# Nanobody design review: a bacterial zinc finger protein

Target, a zinc finger protein from bacteria: MAVELKEMVCITCPLGCRLELEIENGDIKAVYHHSCKRGIEYARQEYYDPRRMVTATASIEHGVMKRIPVRTSEPIPIKHINALLNAIYRLQLEAPLQIGTPVIRNFAGTGIDVITTRNLETIEEGC

Starting nanobody (both chains numbered sequentially): QVQLQESGGGLVQAGGSLRLSCAASGHSISTYTVGWFRQAPGKEREFVGAIINIVDETSYADSVKDRFTISRDNAKNTVYLEMNNLKPEDTAVYYCAAVRNIVDFNTERLEYNYWGQGTQVTVSS

Co-folded model of the target and the binder:
Amino acid sequence: MAVELKEMVCITCPLGCRLELEIENGDIKAVYHHSCKRGIEYARQEYYDPRRMVTATASIEHGVMKRIPVRTSEPIPIKHINALLNAIYRLQLEAPLQIGTPVIRNFAGTGIDVITTRNLETIEEGC
Amino acid sequence: QVQLQESGGGLVQAGGSLRLSCAASGHSISTYTVGWFRQAPGKEREFVGAIINIVDETSYADSVKDRFTISRDNAKNTVYLEMNNLKPEDTAVYYCAAVRNIVDFNTERLEYNYWGQGTQVTVSS
């Protein structure tokens, strides 16, 4: 029987409650120091399915720059981040691309895309 | 621009096996999603399966699942379609197709920009 205490800060409101989670056998048994039910919901989401926005750059050919910045369309489960970054680093895109262009759609069946965060124009030969 | 050429088609008896090749030139296939499609006479082209090379994931249409396998050989710049337990209804012209600027985990609905010329597969009863 393993009992563990974990801390986290609830970010669902300006109070920033410092939550304490009592974990038994990998499950939340109690959440302490919350000011509202949102703190309990936040703790459960963050404990069982933590997610983060991801930003990176991808390789692009024939552009005015060699890399184009990208981000996830919404927070992605942390368990997918390494595979996502590997996929982004293996992309070889072709200029031009406009801001907001999906370059990966529905990554790993999550419904989450990777989109460009700037325009990037083609380098013109002879200019 | 990638150029694709299918090969390995032919006549085979029902229950037999055949391996199709999709050889790429001009660019490395490793940065492309490659799909296989087929079209029987008088019918619309249908999705067979795809490989998302960047993440090494494959997907298949229900009608060929467990009988067909997609693989790749980056050294030969080639994607393969291994077809086993072939049936007369598998008779069609098989095409490979590729796209680079987008990776979509719903590979059936993805719009593929580069297409091969096709190879005929005929399965006799």

All structures and binding effects described here came from computation rather than experiment.

## S30Y, N101Y and D104Y

In the starting binder, Ser30 in CDR1 grazed target Arg90. In CDR3, Asn101 packed against target Leu93 and Glu94 and hydrogen-bonded to the Glu94 backbone, while Asp104 formed a salt bridge with target Arg105. With all three changed to tyrosine, the predicted binding verdict was strongly unfavorable.

No reliable pose emerged. The rings may have been too bulky, but the loss could not be assigned to any one change. The starting design remained the current lead.

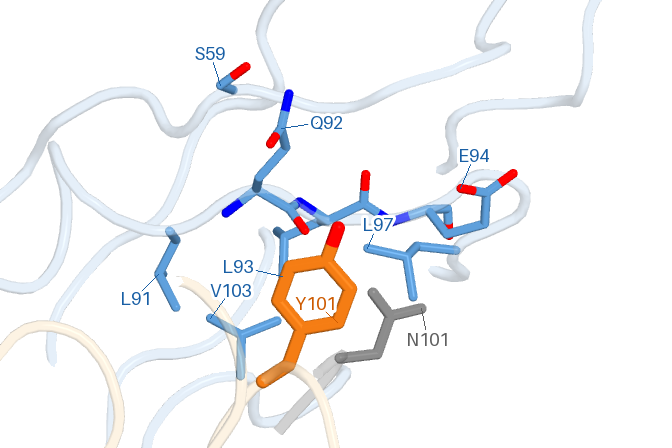
N101Y overlaid on the earlier pose near target Leu93 and Glu94, with the old side chain gray, the new one orange and target residues blue. Only one of the repeated predictions is pictured each time, with dashes for its possible hydrogen bonds; the text counts only contacts that most of the models share.

## D104W

This candidate changed only binder Asp104, which lay against target Arg105 and paired with its charge. Introduced alone, tryptophan severely compromised the predicted affinity.

The complex could not be modelled with confidence. Tryptophan can stack on arginine, but that evidently did not replace what the small carboxylate supplied.

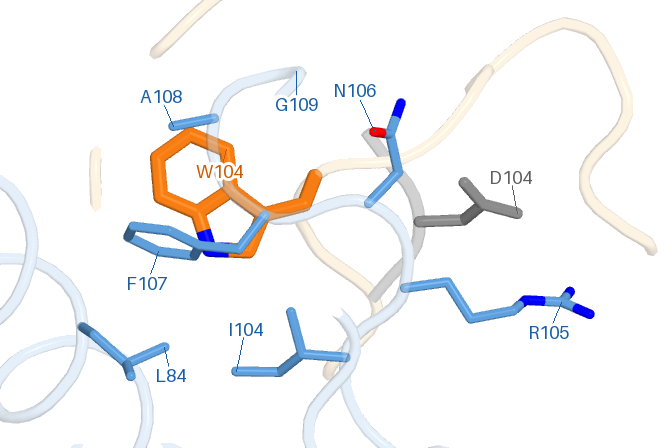
D104W overlaid on the earlier pose near target Arg105 and Asn106.

## T31D, V103R and L110D

Binder Thr31 packed on target Gln92, and binder Leu110 had no steady contact. Binder Val103 touched target Ile104 and made backbone hydrogen bonds with target Val103 and Arg105. This variant's predicted engagement with the target faded sharply.

Its placement was uncertain. An arginine beside the hydrophobic Ile104 was a plausible cause, though either new aspartate could have contributed.

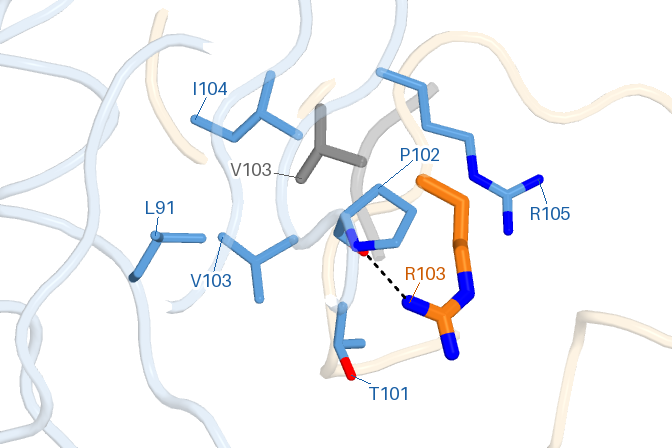
V103R with target Leu91, Val103, Ile104 and Arg105.

## N53T, I54F and F105L

In CDR2, the backbones of Asn53 and Ile54 hydrogen-bonded to target Arg90, and Ile54 packed on target Ala87, Arg90 and Leu91. In CDR3, Phe105 lay against target Ile104, Asn106, Phe107 and Ala108, pairing its backbone with that of Arg105. For these changes together, the computed verdict was unfavorable.

No dependable pose was found. Both loops had been reshaped at once, so the cause stayed unresolved.

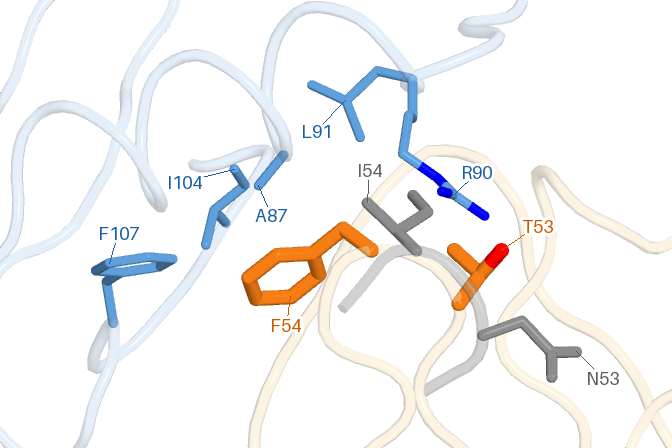
I54F and N53T with target Ala87, Arg90 and Leu91.

## D104H

Histidine replaced binder Asp104, the salt-bridge partner of target Arg105. The change gave a much weaker predicted affinity.

The binder had no well-defined position. Histidine is smaller than tryptophan and can hydrogen-bond, which suggested that neither a smaller ring nor polarity was enough here.

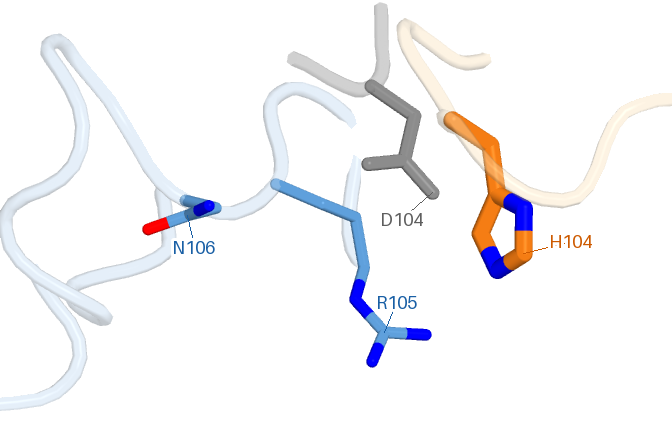
D104H with target Arg105 and Asn106.

## I102H

Binder Ile102 in CDR3 packed on target Arg105. With histidine there, engagement was predicted to remain about steady.

His102 hydrogen-bonded to the backbone of target Pro102, while binder Asp104 lost its salt bridge. The gain may have offset the loss, or that bridge may have mattered less than it first appeared. The change was not kept.

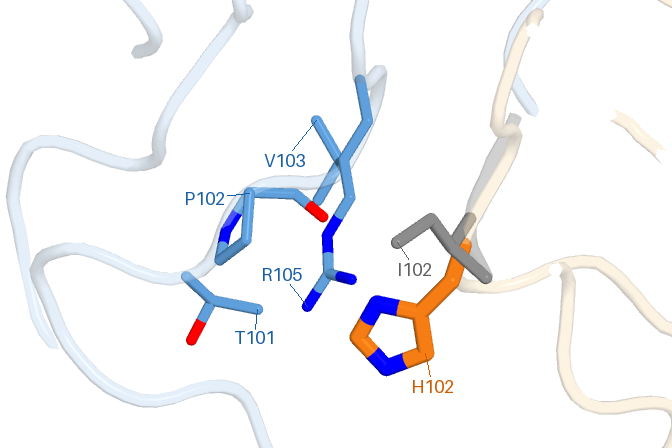
I102H with target Pro102, Val103 and Arg105.

## F105I

Binder Phe105 covered the target loop from Ile104 to Ala108 and hydrogen-bonded to its backbone. For isoleucine in its place, the modelled verdict was neutral.

Ile105 only brushed target Arg105 and Asn106. Elsewhere, binder Asn101 gained packing on target Leu97 and binder Ile102 on target Val103, while binder Arg100 lost its hydrogen bond to the target's Gln92 backbone. The shifted loop may have compensated for the missing ring. The current lead stood.

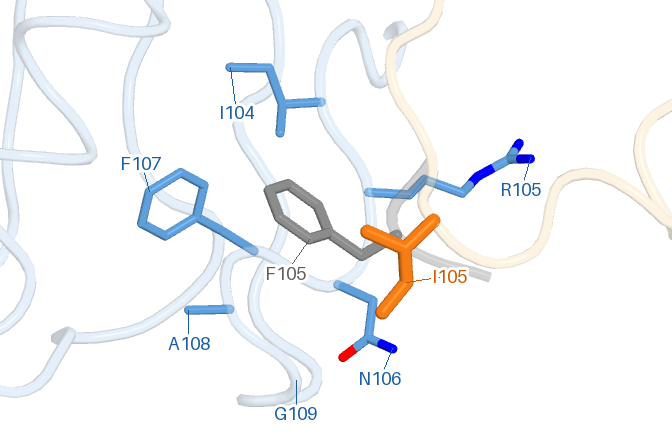
F105I with the target loop from Ile104 to Gly109.

## R100W, V103W and F105V

Binder Arg100 in CDR3 formed salt bridges with target Glu61 and Glu94, packed on Gln92 and hydrogen-bonded to its backbone. Binder Val103 and Phe105 both touched target Ile104 and paired with the Arg105 backbone. Introduced together, these changes greatly reduced the expected affinity.

No trustworthy complex resulted. Tryptophan at 103 might have crowded the paired backbones, but no change was tested separately.

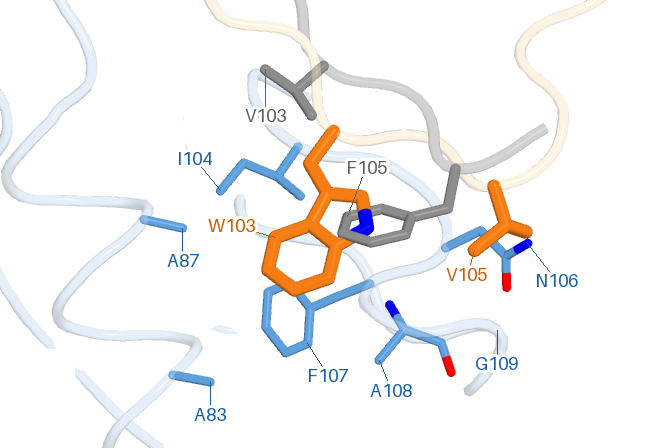
V103W and F105V overlaid on the earlier pose near target Ala87, Ile104 and Phe107.

## D104E, F105L and N106Q

These changes affected consecutive binder residues: Asp104 against target Arg105, Phe105 across the adjoining loop, and Asn106, which only grazed the target's own Asn106. Predicted engagement fell steeply.

The pose was unresolved, even though each change was chemically conservative. Keeping a negative charge at 104 did not protect this combination, hinting that exact length and shape mattered in this stretch.

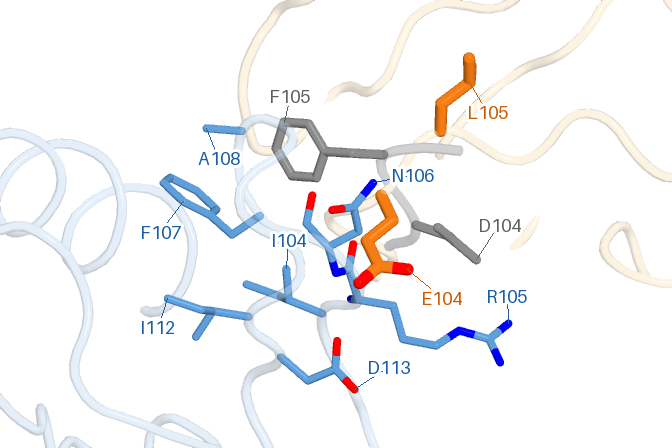
F105L and D104E overlaid on the earlier pose near target Ile104, Arg105 and Phe107.

## V55W

Binder Val55 in CDR2 made slight contact with Ala87 and Arg90 on a target helix. For tryptophan, the predicted verdict was unfavorable.

The candidate could not be placed reliably. The light contact apparently did not signal spare room, and the large indole may have pushed CDR2 away from the helix.

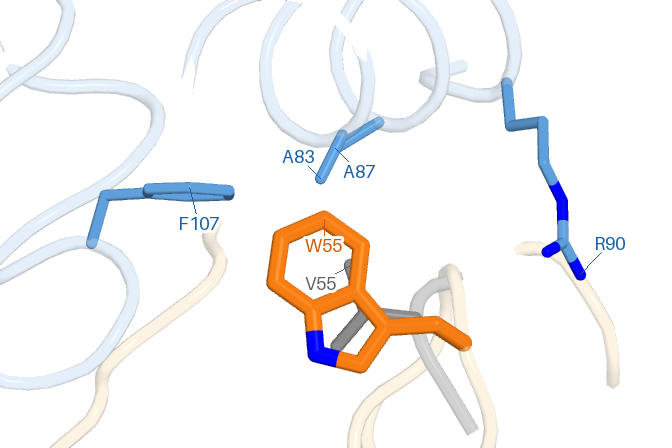
V55W overlaid on the earlier pose near target Ala83, Ala87 and Arg90.

## I54A

Binder Ile54 packed on target Ala87, Arg90 and Leu91, with a backbone hydrogen bond to Arg90. Trimming it to alanine roughly conserved the computed affinity.

Ala54 scarcely reached Arg90, but binder Val103 picked up target Leu91, and binder Asn106 packed on and hydrogen-bonded to target Asn106. Binder Thr31 lost target Gln92, and binder Arg100 lost its bonds to target Glu61 and Gln92. The interface seemed to have traded one set of contacts for another, and the change was not kept.

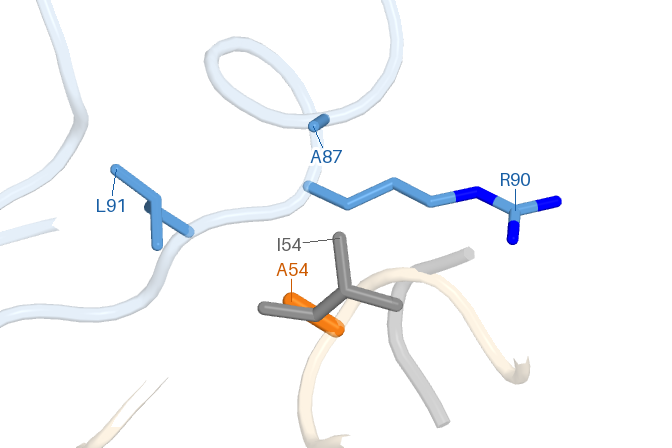
I54A with target Ala87, Arg90 and Leu91.

## D104G

Glycine removed the side chain of binder Asp104, which had rested on target Arg105. The variant's modelled engagement dropped heavily.

No convincing pose remained. Since glycine adds no bulk, crowding could not explain every loss at this position. Aspartate may have helped hold CDR3 in shape.

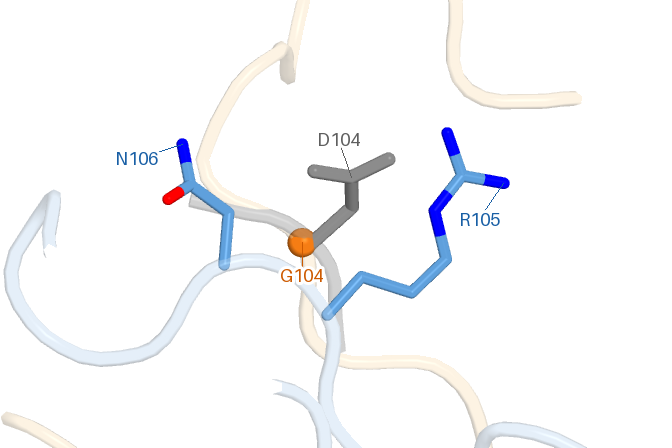
D104G with target Arg105 and Asn106.

## N53R

Binder Asn53 hydrogen-bonded to target Arg90 through its backbone. Looking at arginine in this position, the computed verdict was unfavorable.

The binding mode was uncertain. A long, positive side chain could have been repelled by Arg90 or disturbed the CDR2 backbone.

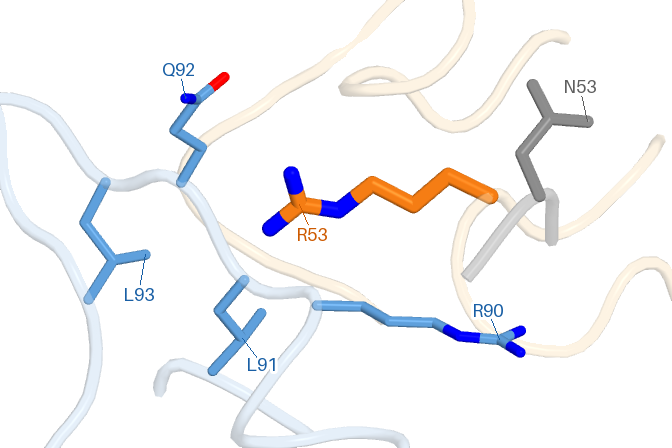
N53R with target Arg90, Leu91 and Gln92.

## I102S

Serine replaced binder Ile102, removing the hydrophobic side chain that lay on target Arg105. Predicted affinity was essentially conserved.

Ser102 lightly touched target Pro102 and Val103, and binder Asp104 again lost its salt bridge. Position 102 therefore looked tolerant, and the value of Asp104 probably went beyond charge pairing. The starting design was still the current lead.

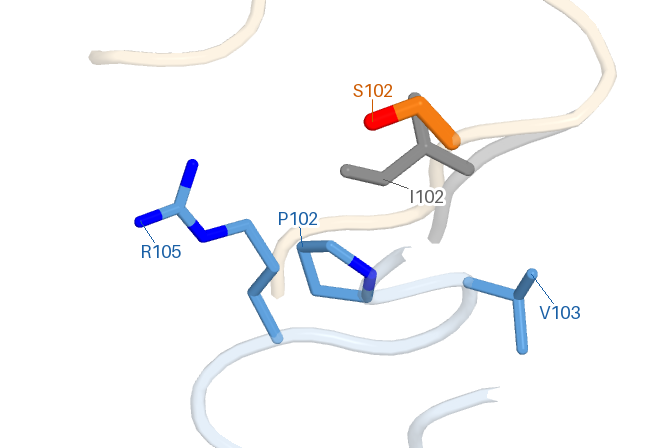
I102S with target Pro102, Val103 and Arg105.

## R100S

Binder Arg100 bridged to target Glu61 and Glu94 and both packed on and hydrogen-bonded to Gln92. With serine there, engagement was predicted to intensify, and this candidate became the current lead.

Ser100 made no steady target contact. Binder Asn106 gained packing and a hydrogen bond with target Asn106, while binder Thr31 left target Gln92 and binder Ile54 left target Ala87 and Leu91. These contacts did not readily explain the gain. Exposed salt bridges often contribute little, and removing the long side chain may have let CDR3 settle better.

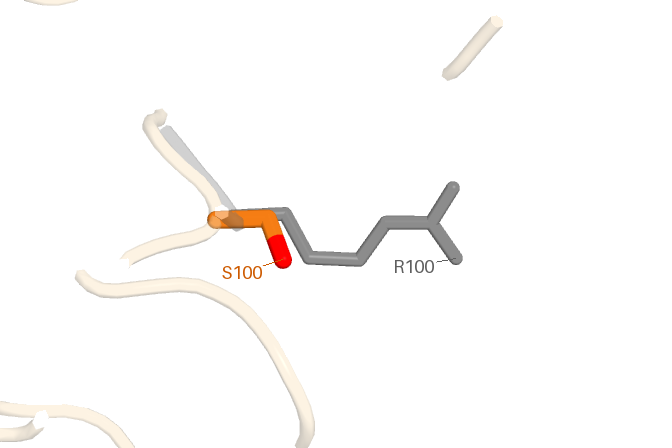
R100S with the old binder overlaid on the new pose and no target residue close enough to draw.

## T31R, V34I and F105Y

In the current lead, neither Thr31 nor Val34 of CDR1 touched the target steadily. Binder Phe105 still lay against target Ile104, Asn106, Phe107 and Ala108. The predicted verdict on this combination was favorable, and all three changes were carried forward alongside R100S.

Tyr105 kept that packing and the backbone bond to target Arg105. Arg31 just reached target Gln92, and Ile34 made no steady contact. With so little new at the interface, the source of the gain was unclear, and no single change could be credited.

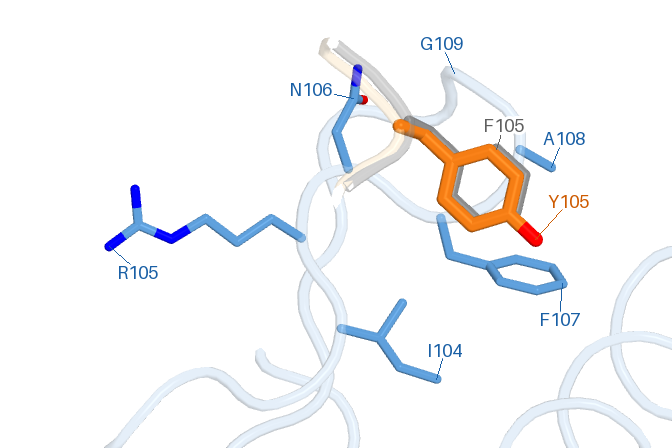
F105Y with the target loop from Ile104 to Gly109.

## D104Q

By this point, binder Asp104 packed on target Arg105 without a salt bridge. Introducing glutamine severely compromised the expected affinity.

No reliable pose survived, and the change was dropped. There had been no salt bridge to lose, which supported the inference that aspartate's short, charged side chain suited the loop's conformation.

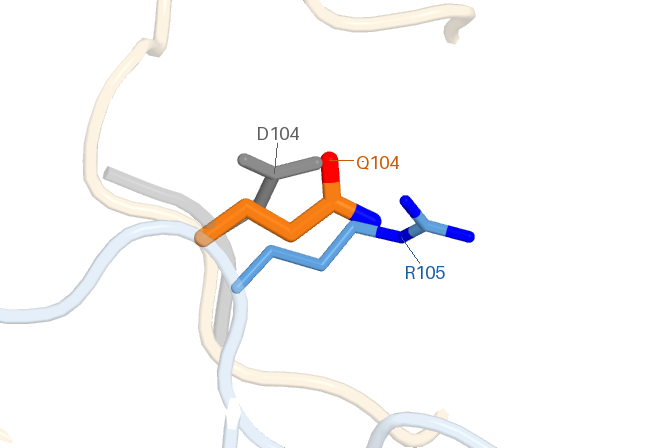
D104Q with target Arg105.

## V103I

Binder Val103 packed on target Ile104 and paired its backbone with target Arg105. The isoleucine variant's predicted engagement strengthened, making it the current lead.

Ile103 kept those contacts and also reached target Ala87 and Leu91. Its extra carbon probably filled hydrophobic space between the helix and the loop while preserving valine's branched shape. Binder Arg31 now packed on target Gln92 and hydrogen-bonded to it and to the Arg90 backbone, whereas binder Ile102 lost its packing on target Val103 and Arg105.

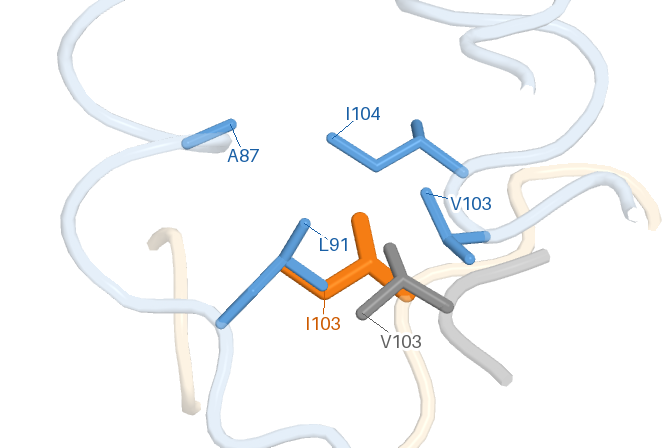
V103I with target Ala87, Leu91, Val103 and Ile104.

## The final design and the target's preferences

The best design carried T31R, V34I, R100S, V103I and F105Y. It had a confidently modelled interface and was predicted to bind far better than the start.

Final sequence: QVQLQESGGGLVQAGGSLRLSCAASGHSISRYTIGWFRQAPGKEREFVGAIINIVDETSYADSVKDRFTISRDNAKNTVYLEMNNLKPEDTAVYYCAAVSNIIDYNTERLEYNYWGQGTQVTVSS

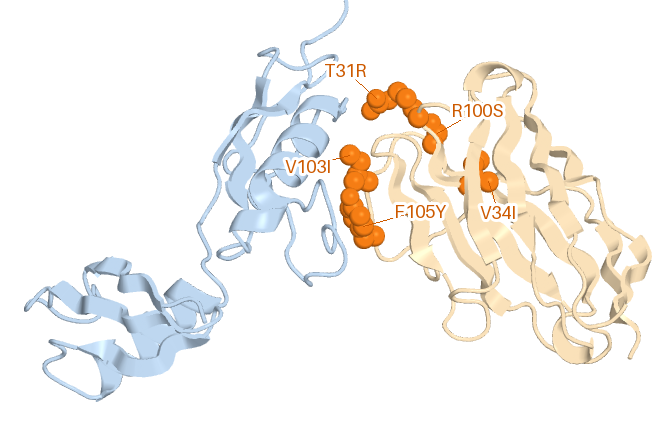
The final complex, with the target pale blue, the binder pale orange and side chains that differ from the start as orange spheres.

The predictions favored an interface centered on binder residues 103 to 105, with backbone pairing to target Arg105. Position 103 did best with isoleucine against target Ala87, Leu91 and Ile104. Position 104 needed aspartate, as every replacement tried, alone or in combination, brought a large predicted loss. An aromatic ring at 105 covered target Asn106, Phe107 and Ala108, although isoleucine was tolerated.

Around that core, binder Asn106 hydrogen-bonded to target Asn106, binder Arg31 and Asn101 held target Gln92, and binder Ile54 and Val55 rested on target Arg90 and Ala87. Positions 54 and 102 accepted smaller side chains, and serine was preferred to arginine at 100 despite the lost salt bridges. The predictions argued against replacing Asp104, placing arginine at 53 or adding tryptophan at 55. Arginine and tryptophan at 103 were also suspect, though each was tested only alongside other changes.